An arginine with a tryptophan and a phenylalanine for neighbours marked one side of a largely helical site on the target, a reverse transcriptase zinc-binding domain-containing protein from Brassica. All structures and changes in binding described here came from computer prediction, without laboratory measurement.

Target sequence: MLLNRSPTRDRLLSWGLQTDPLCLLCNRENESRNHLFFSCTYSASVWNHFSIGLGINSPSASWDDVAHSLLSQSGSRHRNYLSIVTWQATIYDLWWERNDRLHRGNHRSPDLTIKKISSTIKNRISALTPENNPLASELIQLWFSLFPA

Starting binder: PVEERLLEALDKAPESGDFDASTDALFEVQQLARKVEDVAAGSGVSPKQRKKLEKKRKKLVKIVVEAMDAFFDYMVSQDTEAARRLRERVRRW

This is the structural model for those sequences.
Amino acid sequence: MLLNRSPTRDRLLSWGLQTDPLCLLCNRENESRNHLFFSCTYSASVWNHFSIGLGINSPSASWDDVAHSLLSQSGSRHRNYLSIVTWQATIYDLWWERNDRLHRGNHRSPDLTIKKISSTIKNRISALTPENNPLASELIQLWFSLFPA
Amino acid sequence: PVEERLLEALDKAPESGDFDASTDALFEVQQLARKVEDVAAGSGVSPKQRKKLEKKRKKLVKIVVEAMDAFFDYMVSQDTEAARRLRERVRRW
């Protein structure tokens, strides 16, 4: 399978290849990076869960506006660090879900994707040590205070 | 200086599978951007100094946006070598 990890569909179309233009996550709008992160109804459902809990306020769901909001986020250093971890993990796991749908036809609901992202974040922050990150000892406690199980 | 570390960390993260270095670099830039904003909001800062500080903050934001663009493109490009070869064969038709 030459395309099991293919680029976004808008890029494939710009290269002259024929493909369905629709986003694999929502099936409603054409796929692009700005759509996937985070104006897509599927992606927005996932990202809004985390951004609301973390207090990230963005004027739009666009890639640039979300990045700007993360860099200007107020609050504790622990919350800021956690917001960056969550942003990266969400991008990574949404892209993973999109490719899993493309290659294997497996589909997760937004709720299951939120659970997968949450596990990824917990694993990453639990692996930190005070020697490599001075914030390490308080990050997992902050996570549970923001996202109670 | 921190800009170069961020780009290097983001470039290496997909290959190594180690995103911790890229997270730390992003956090450093975020904290620097907050410092610049705090200094700019301080009393005794002239309008000219405030404009210079705001330009620096906007540069830091642009660096992060471009670095995350590059990170995503790199992640996609690991998948696209096969797609590029397919596109080349289609173009020859």

That arginine was R33. Together with the target's F37, W63 and W95, it surrounded F72 on the binder's third helix, and it also formed a salt bridge with the binder's D69. The binder's second helix ran along the target's R77, N80, Y81, I84 and Q88. Each round made substitutions in the template, the best design so far.

## Round 1: F19H and F72W

With F19H and F72W, predicted binding was essentially unchanged, and the starting design remained the template. H19 gave up the phenylalanine's contact with the target's Y92 and its backbone hydrogen bond to R124. W72 met the same target residues as F72, so the larger ring brought no evident benefit.

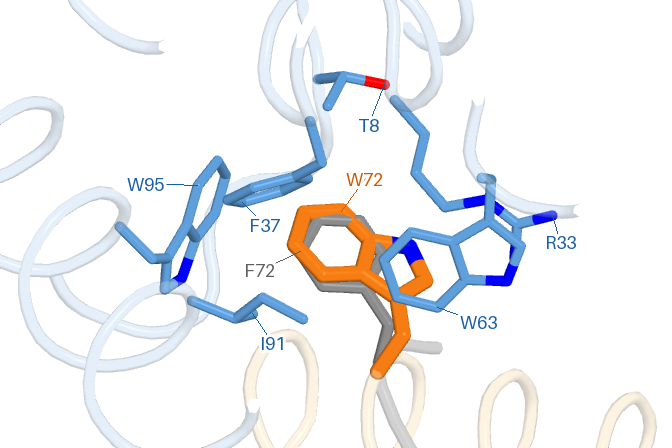
F72W beside the target's R33, F37, W63 and W95, with the old side chain gray, the new one orange and target residues blue. Throughout, dashed lines are the polar contacts of just the one model drawn; the discussion ignores those that don't recur across predictions.

## Round 2: S22Y and M75L

Predicted affinity rose with S22Y and M75L, and this design became the template. Y22 lost the serine's hydrogen bond to the target's Q88 and only grazed W87. L75 kept the methionine's contacts with the target's Y92 and W95, adding a backbone hydrogen bond to W95. The binder shifted, bringing its F71 against the target's W87 and Q88. Leucine may have suited its aromatic neighbours, but neither substitution was tested alone.

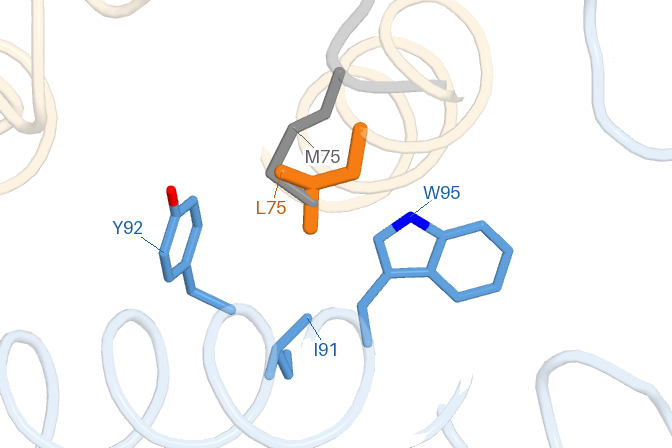
M75L beside the target's I91, Y92 and W95.

## Round 3: Q31Y and F71M

Q31Y with F71M left predicted affinity about level, and the template stood. Y31 leaned on the target's R77, which the glutamine had scarcely reached. M71 lost the target's Q88 but kept W87 and I91, suggesting that a flexible nonpolar chain could stand in for the ring.

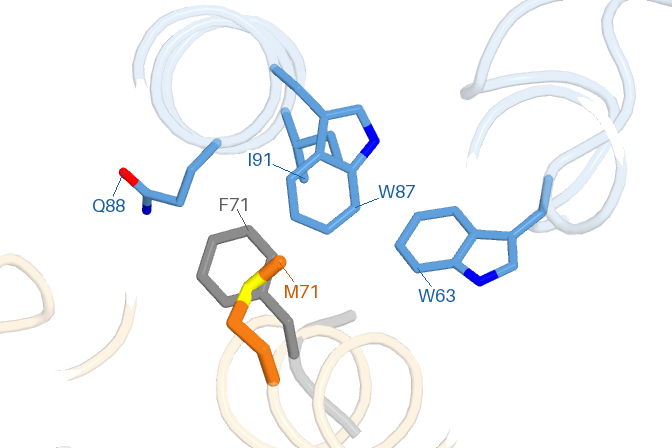
F71M near the target's W87, Q88 and I91.

## Round 4: F27Q and L86A

The design carrying F27Q and L86A was expected to be a weaker binder. F27 had nestled among the target's R77, N80, Y81 and I84. Glutamine kept Y81 and hydrogen-bonded to the R77 backbone, but lost the others. Since binder position 86 made no lasting target contact, the missing ring was the likelier cause.

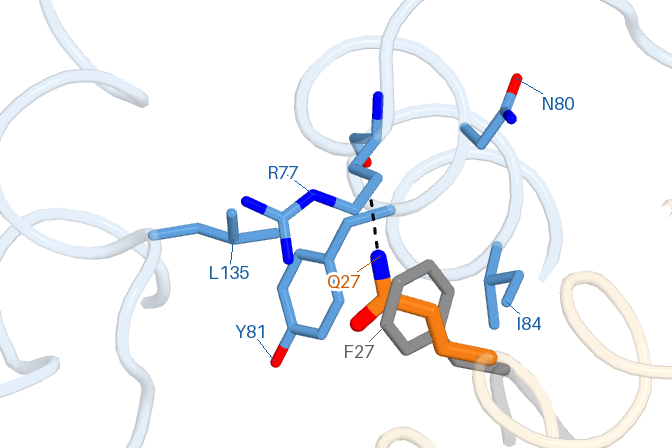
F27Q among the target's R77, N80, Y81 and I84.

## Round 5: L7W and F19Q

L7W and F19Q made no appreciable difference to predicted binding and were not kept. Binder position 7 stayed out of the interface. Q19 rested against the target's Q88 as F19 had, so that contact apparently needed no ring.

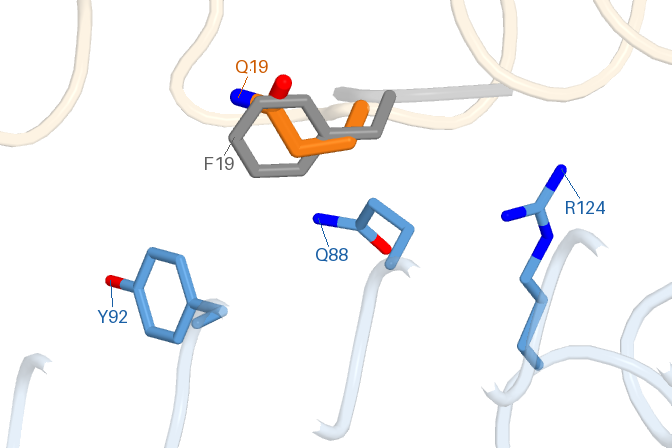
F19Q near the target's Q88, Y92 and R124.

## Round 6: D24E and D69E

The modelled interface deteriorated with D24E and D69E. E24 kept its hydrogen bond to the target's Y81 and added one to N133. E69 retained the salt bridge to the target's R33 but lost the hydrogen bond to W63. Both charges were conserved, so side-chain length probably mattered at one or both positions.

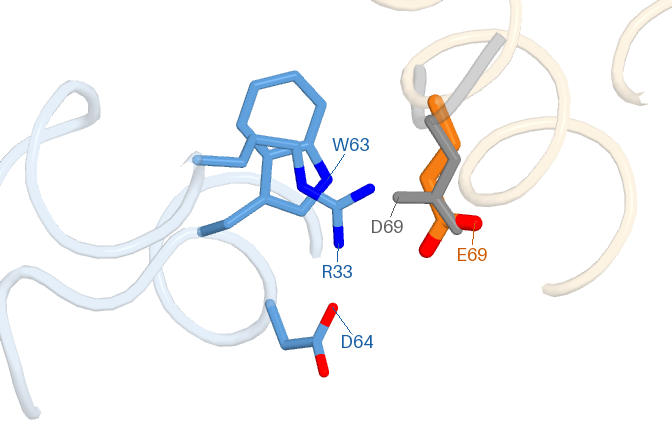
D69E beside the target's R33, W63 and D64.

## Round 7: L7F and F72M

Predicted affinity fell sharply with L7F and F72M. Binder position 7 again had no stable contact. M72 stayed against the target's R33, F37 and W63 but lost W95, and the binder shifted, with L26 leaving the target's I84. Methionine may have fitted the pocket poorly, though an indirect effect of L7F could not be excluded.

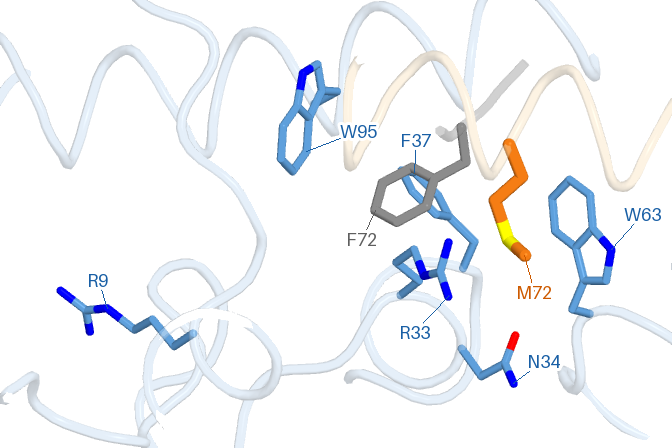
F72M among the target's R33, F37, W63 and W95.

## Round 8: Q30K and M68A

Q30K and M68A reduced predicted binding. K30 kept the glutamine's contacts and added hydrogen bonds to the target's Q73 and N80. A68 lost the target's A67 and L70, retained W87 and picked up W63. Lost nonpolar bulk or the cost of confining a charged lysine could have been responsible.

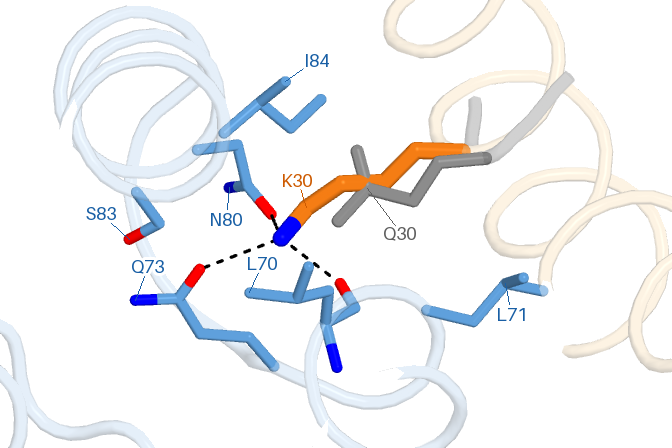
Q30K beside the target's L70, L71, Q73, N80 and I84.

## Round 9: Q31E and M68A

Paired with Q31E, M68A left predicted binding about the same, and the template was retained. E31 formed a salt bridge with the target's R77, while A68 made the same contacts as in round 8. Either that bridge offset a cost of alanine, or lysine had caused the earlier decline.

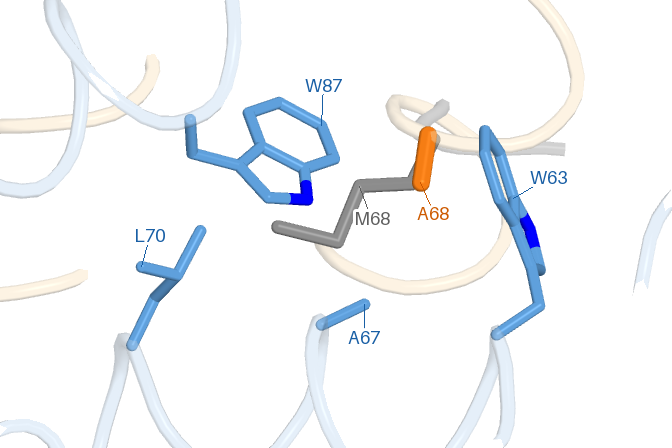
M68A near the target's W63, A67, L70 and W87.

## Round 10: F27V and V64I

F27V with V64I was expected to give a much weaker binder. I64 touched the target's L71 just as valine had. V27 held the target's Y81 and I84 but no longer reached R77 or N80, suggesting that a small nonpolar group could not replace the broad ring.

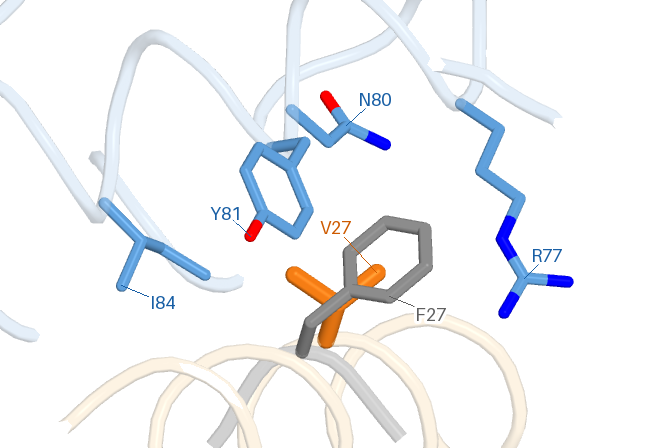
F27V among the target's R77, N80, Y81 and I84.

## Round 11: F19P and T23N

After F19P and T23N, predicted affinity dropped. P19 touched the target's R124 in place of Q88. N23 stayed against the target's I84 and V85 and hydrogen-bonded to Q88. The contacts offered no clear explanation, although proline restricts the backbone and asparagine is less suited than threonine to nonpolar neighbours.

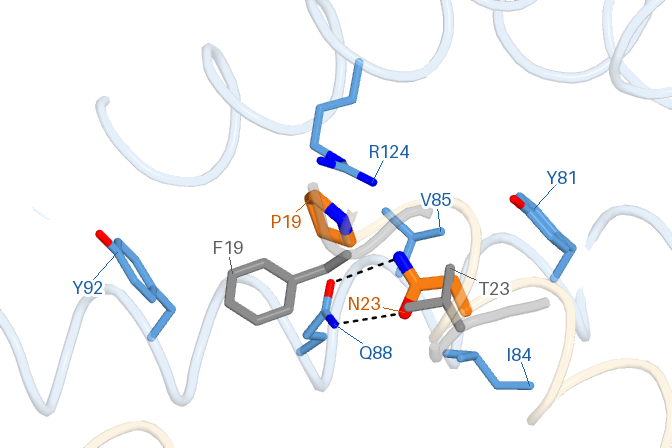
T23N and F19P near the target's I84, V85, Q88 and R124.

## Round 12: F19A and D69N

Predicted binding was reduced by F19A and D69N. A19 largely withdrew from the target's Q88. N69 hydrogen-bonded to the target's R33 and W63 but, being neutral, formed no salt bridge. Position 19 had tolerated other changes, which made the lost charge the more plausible cause.

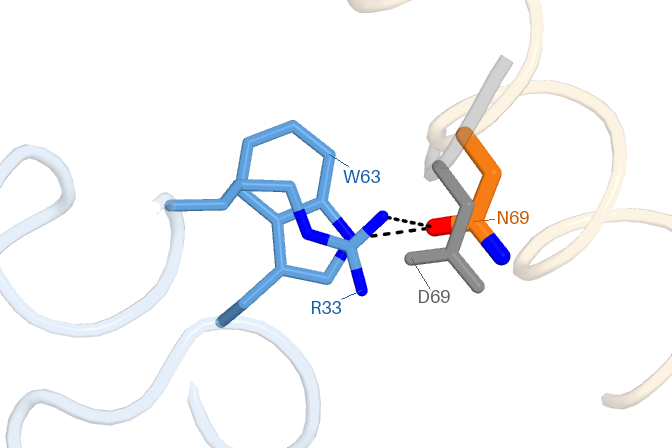
D69N beside the target's R33 and W63.

## Round 13: F27L and L86R

F27L and L86R lowered predicted affinity. R86 stayed clear of the target. L27 reached the target's R77, N80 and I84 but lost Y81, as did the binder's D24. Even a sizeable aliphatic chain seemed an incomplete replacement for phenylalanine.

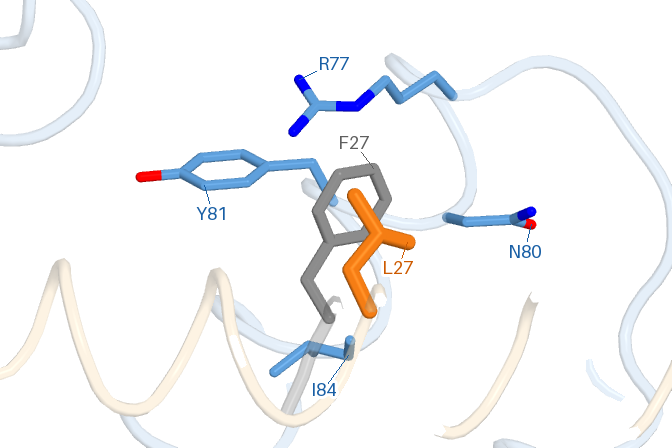
F27L among the target's R77, N80, Y81 and I84.

## Round 14: F72V and W93F

The modelled interface improved with F72V and W93F, giving a new template. Binder position 93 made no persistent target contact. V72 kept the target's R33, F37 and W63 and exchanged W95 for I91. The binder resettled, and its D24 gained a salt bridge to the target's R124. Valine's compact shape may have allowed this, though W93F could have contributed. Since both M72 and V72 lost W95, that loss alone could not explain round 7.

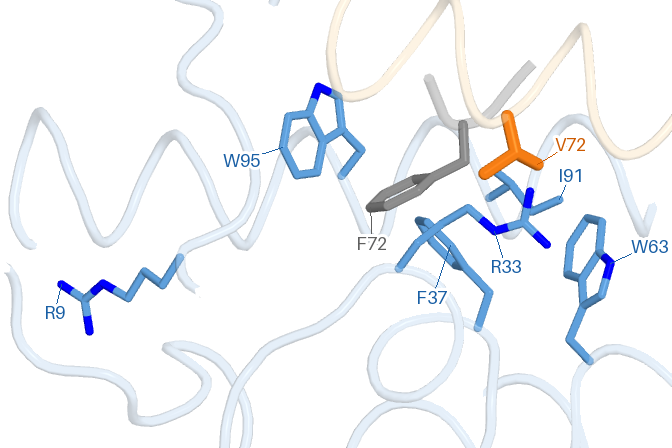
F72V among the target's R33, F37, W63, I91 and W95.

## Round 15: F27L and D69H

With F27L and D69H, the modelled interface deteriorated badly. L27 kept only the target's Y81 and I84, losing R77, N80 and L135. H69 lay against the target's W63 without the aspartate's hydrogen bond or its salt bridge to R33. Both helices had probably lost an anchor.

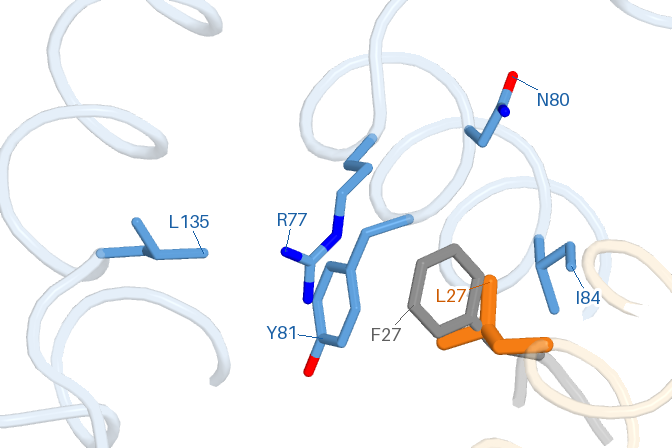
F27L near the target's R77, N80, Y81, I84 and L135.

## Round 16: G17Y and Y74R

A weaker binder was expected from G17Y and Y74R. Y17 reached from a binder loop to the target's Y92, while binder position 74 stayed out of contact. The binder's D20 lost its backbone hydrogen bond to the target's R124, perhaps because replacing a flexible glycine disturbed the start of the helix.

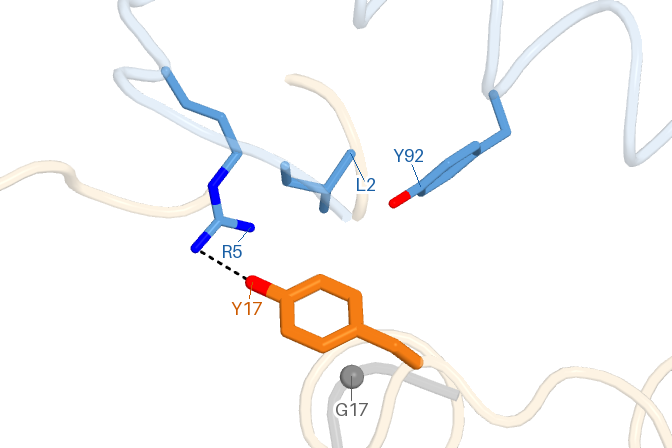
G17Y near the target's L2, R5 and Y92.

## Round 17: T23G and Q31E

Predicted affinity held roughly steady with T23G and Q31E, which were not carried forward. G23 gave up the threonine's packing against the target's I84 and its hydrogen bond to Q88. E31 turned a hydrogen bond with the target's R77 into a salt bridge. The changes may have cancelled, or each may have mattered little.

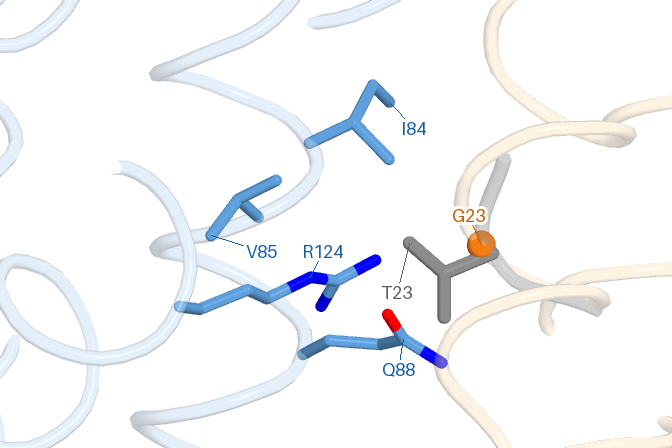
T23G near the target's I84, V85, Q88 and R124.

## Round 18: Q31M and V76I

Q31M and V76I left predicted binding much as it was, so the template stayed. M31 replaced hydrogen bonds to the target's R77 and N80 with simple packing. I76 kept the target's R33 and W95 but lost F37. Both positions appeared to allow some latitude.

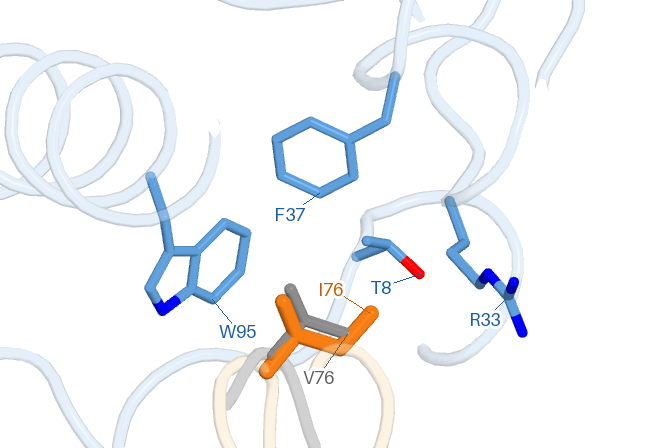
V76I near the target's R33, F37 and W95.

## The final design

The best design came from round 14 and carried S22Y, F72V, M75L and W93F. Its interface was predicted with confidence, and it was expected to be a much stronger binder than the starting design.

Final binder: PVEERLLEALDKAPESGDFDAYTDALFEVQQLARKVEDVAAGSGVSPKQRKKLEKKRKKLVKIVVEAMDAFVDYLVSQDTEAARRLRERVRRF

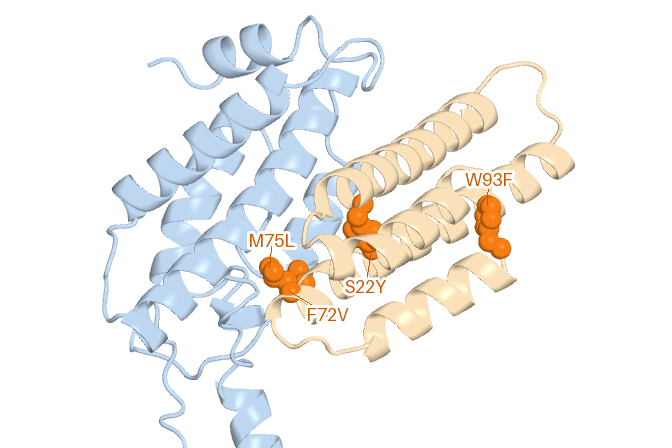
The final complex, with the target pale blue, the binder pale orange and side chains that differ from the start as orange spheres.

## What the target wanted

The predictions favored phenylalanine at binder position 27, spanning the target's R77, N80, Y81 and I84, and aspartate at 69, with the charge and length to engage both R33 and W63. Every design that replaced either had lower predicted affinity, although each also carried another substitution.

They also favored nonpolar side chains along the binder's third helix: a compact valine at 72 against the target's F37, W63 and I91, and leucine at 75 against Y92 and W95, each adopted as part of a pair. On the second helix, the binder's D20 and D24 complemented the target's R124. Binder position 31 accepted varied chemistry, and 19 tolerated histidine or glutamine.

Besides changes at 27 and 69, the predictions argued against methionine at 72 and, less firmly, lysine at 30, proline at 19 and tyrosine at 17. Extra hydrogen bonds did not reliably improve the modelled interface, where shape and charge seemed to count for more.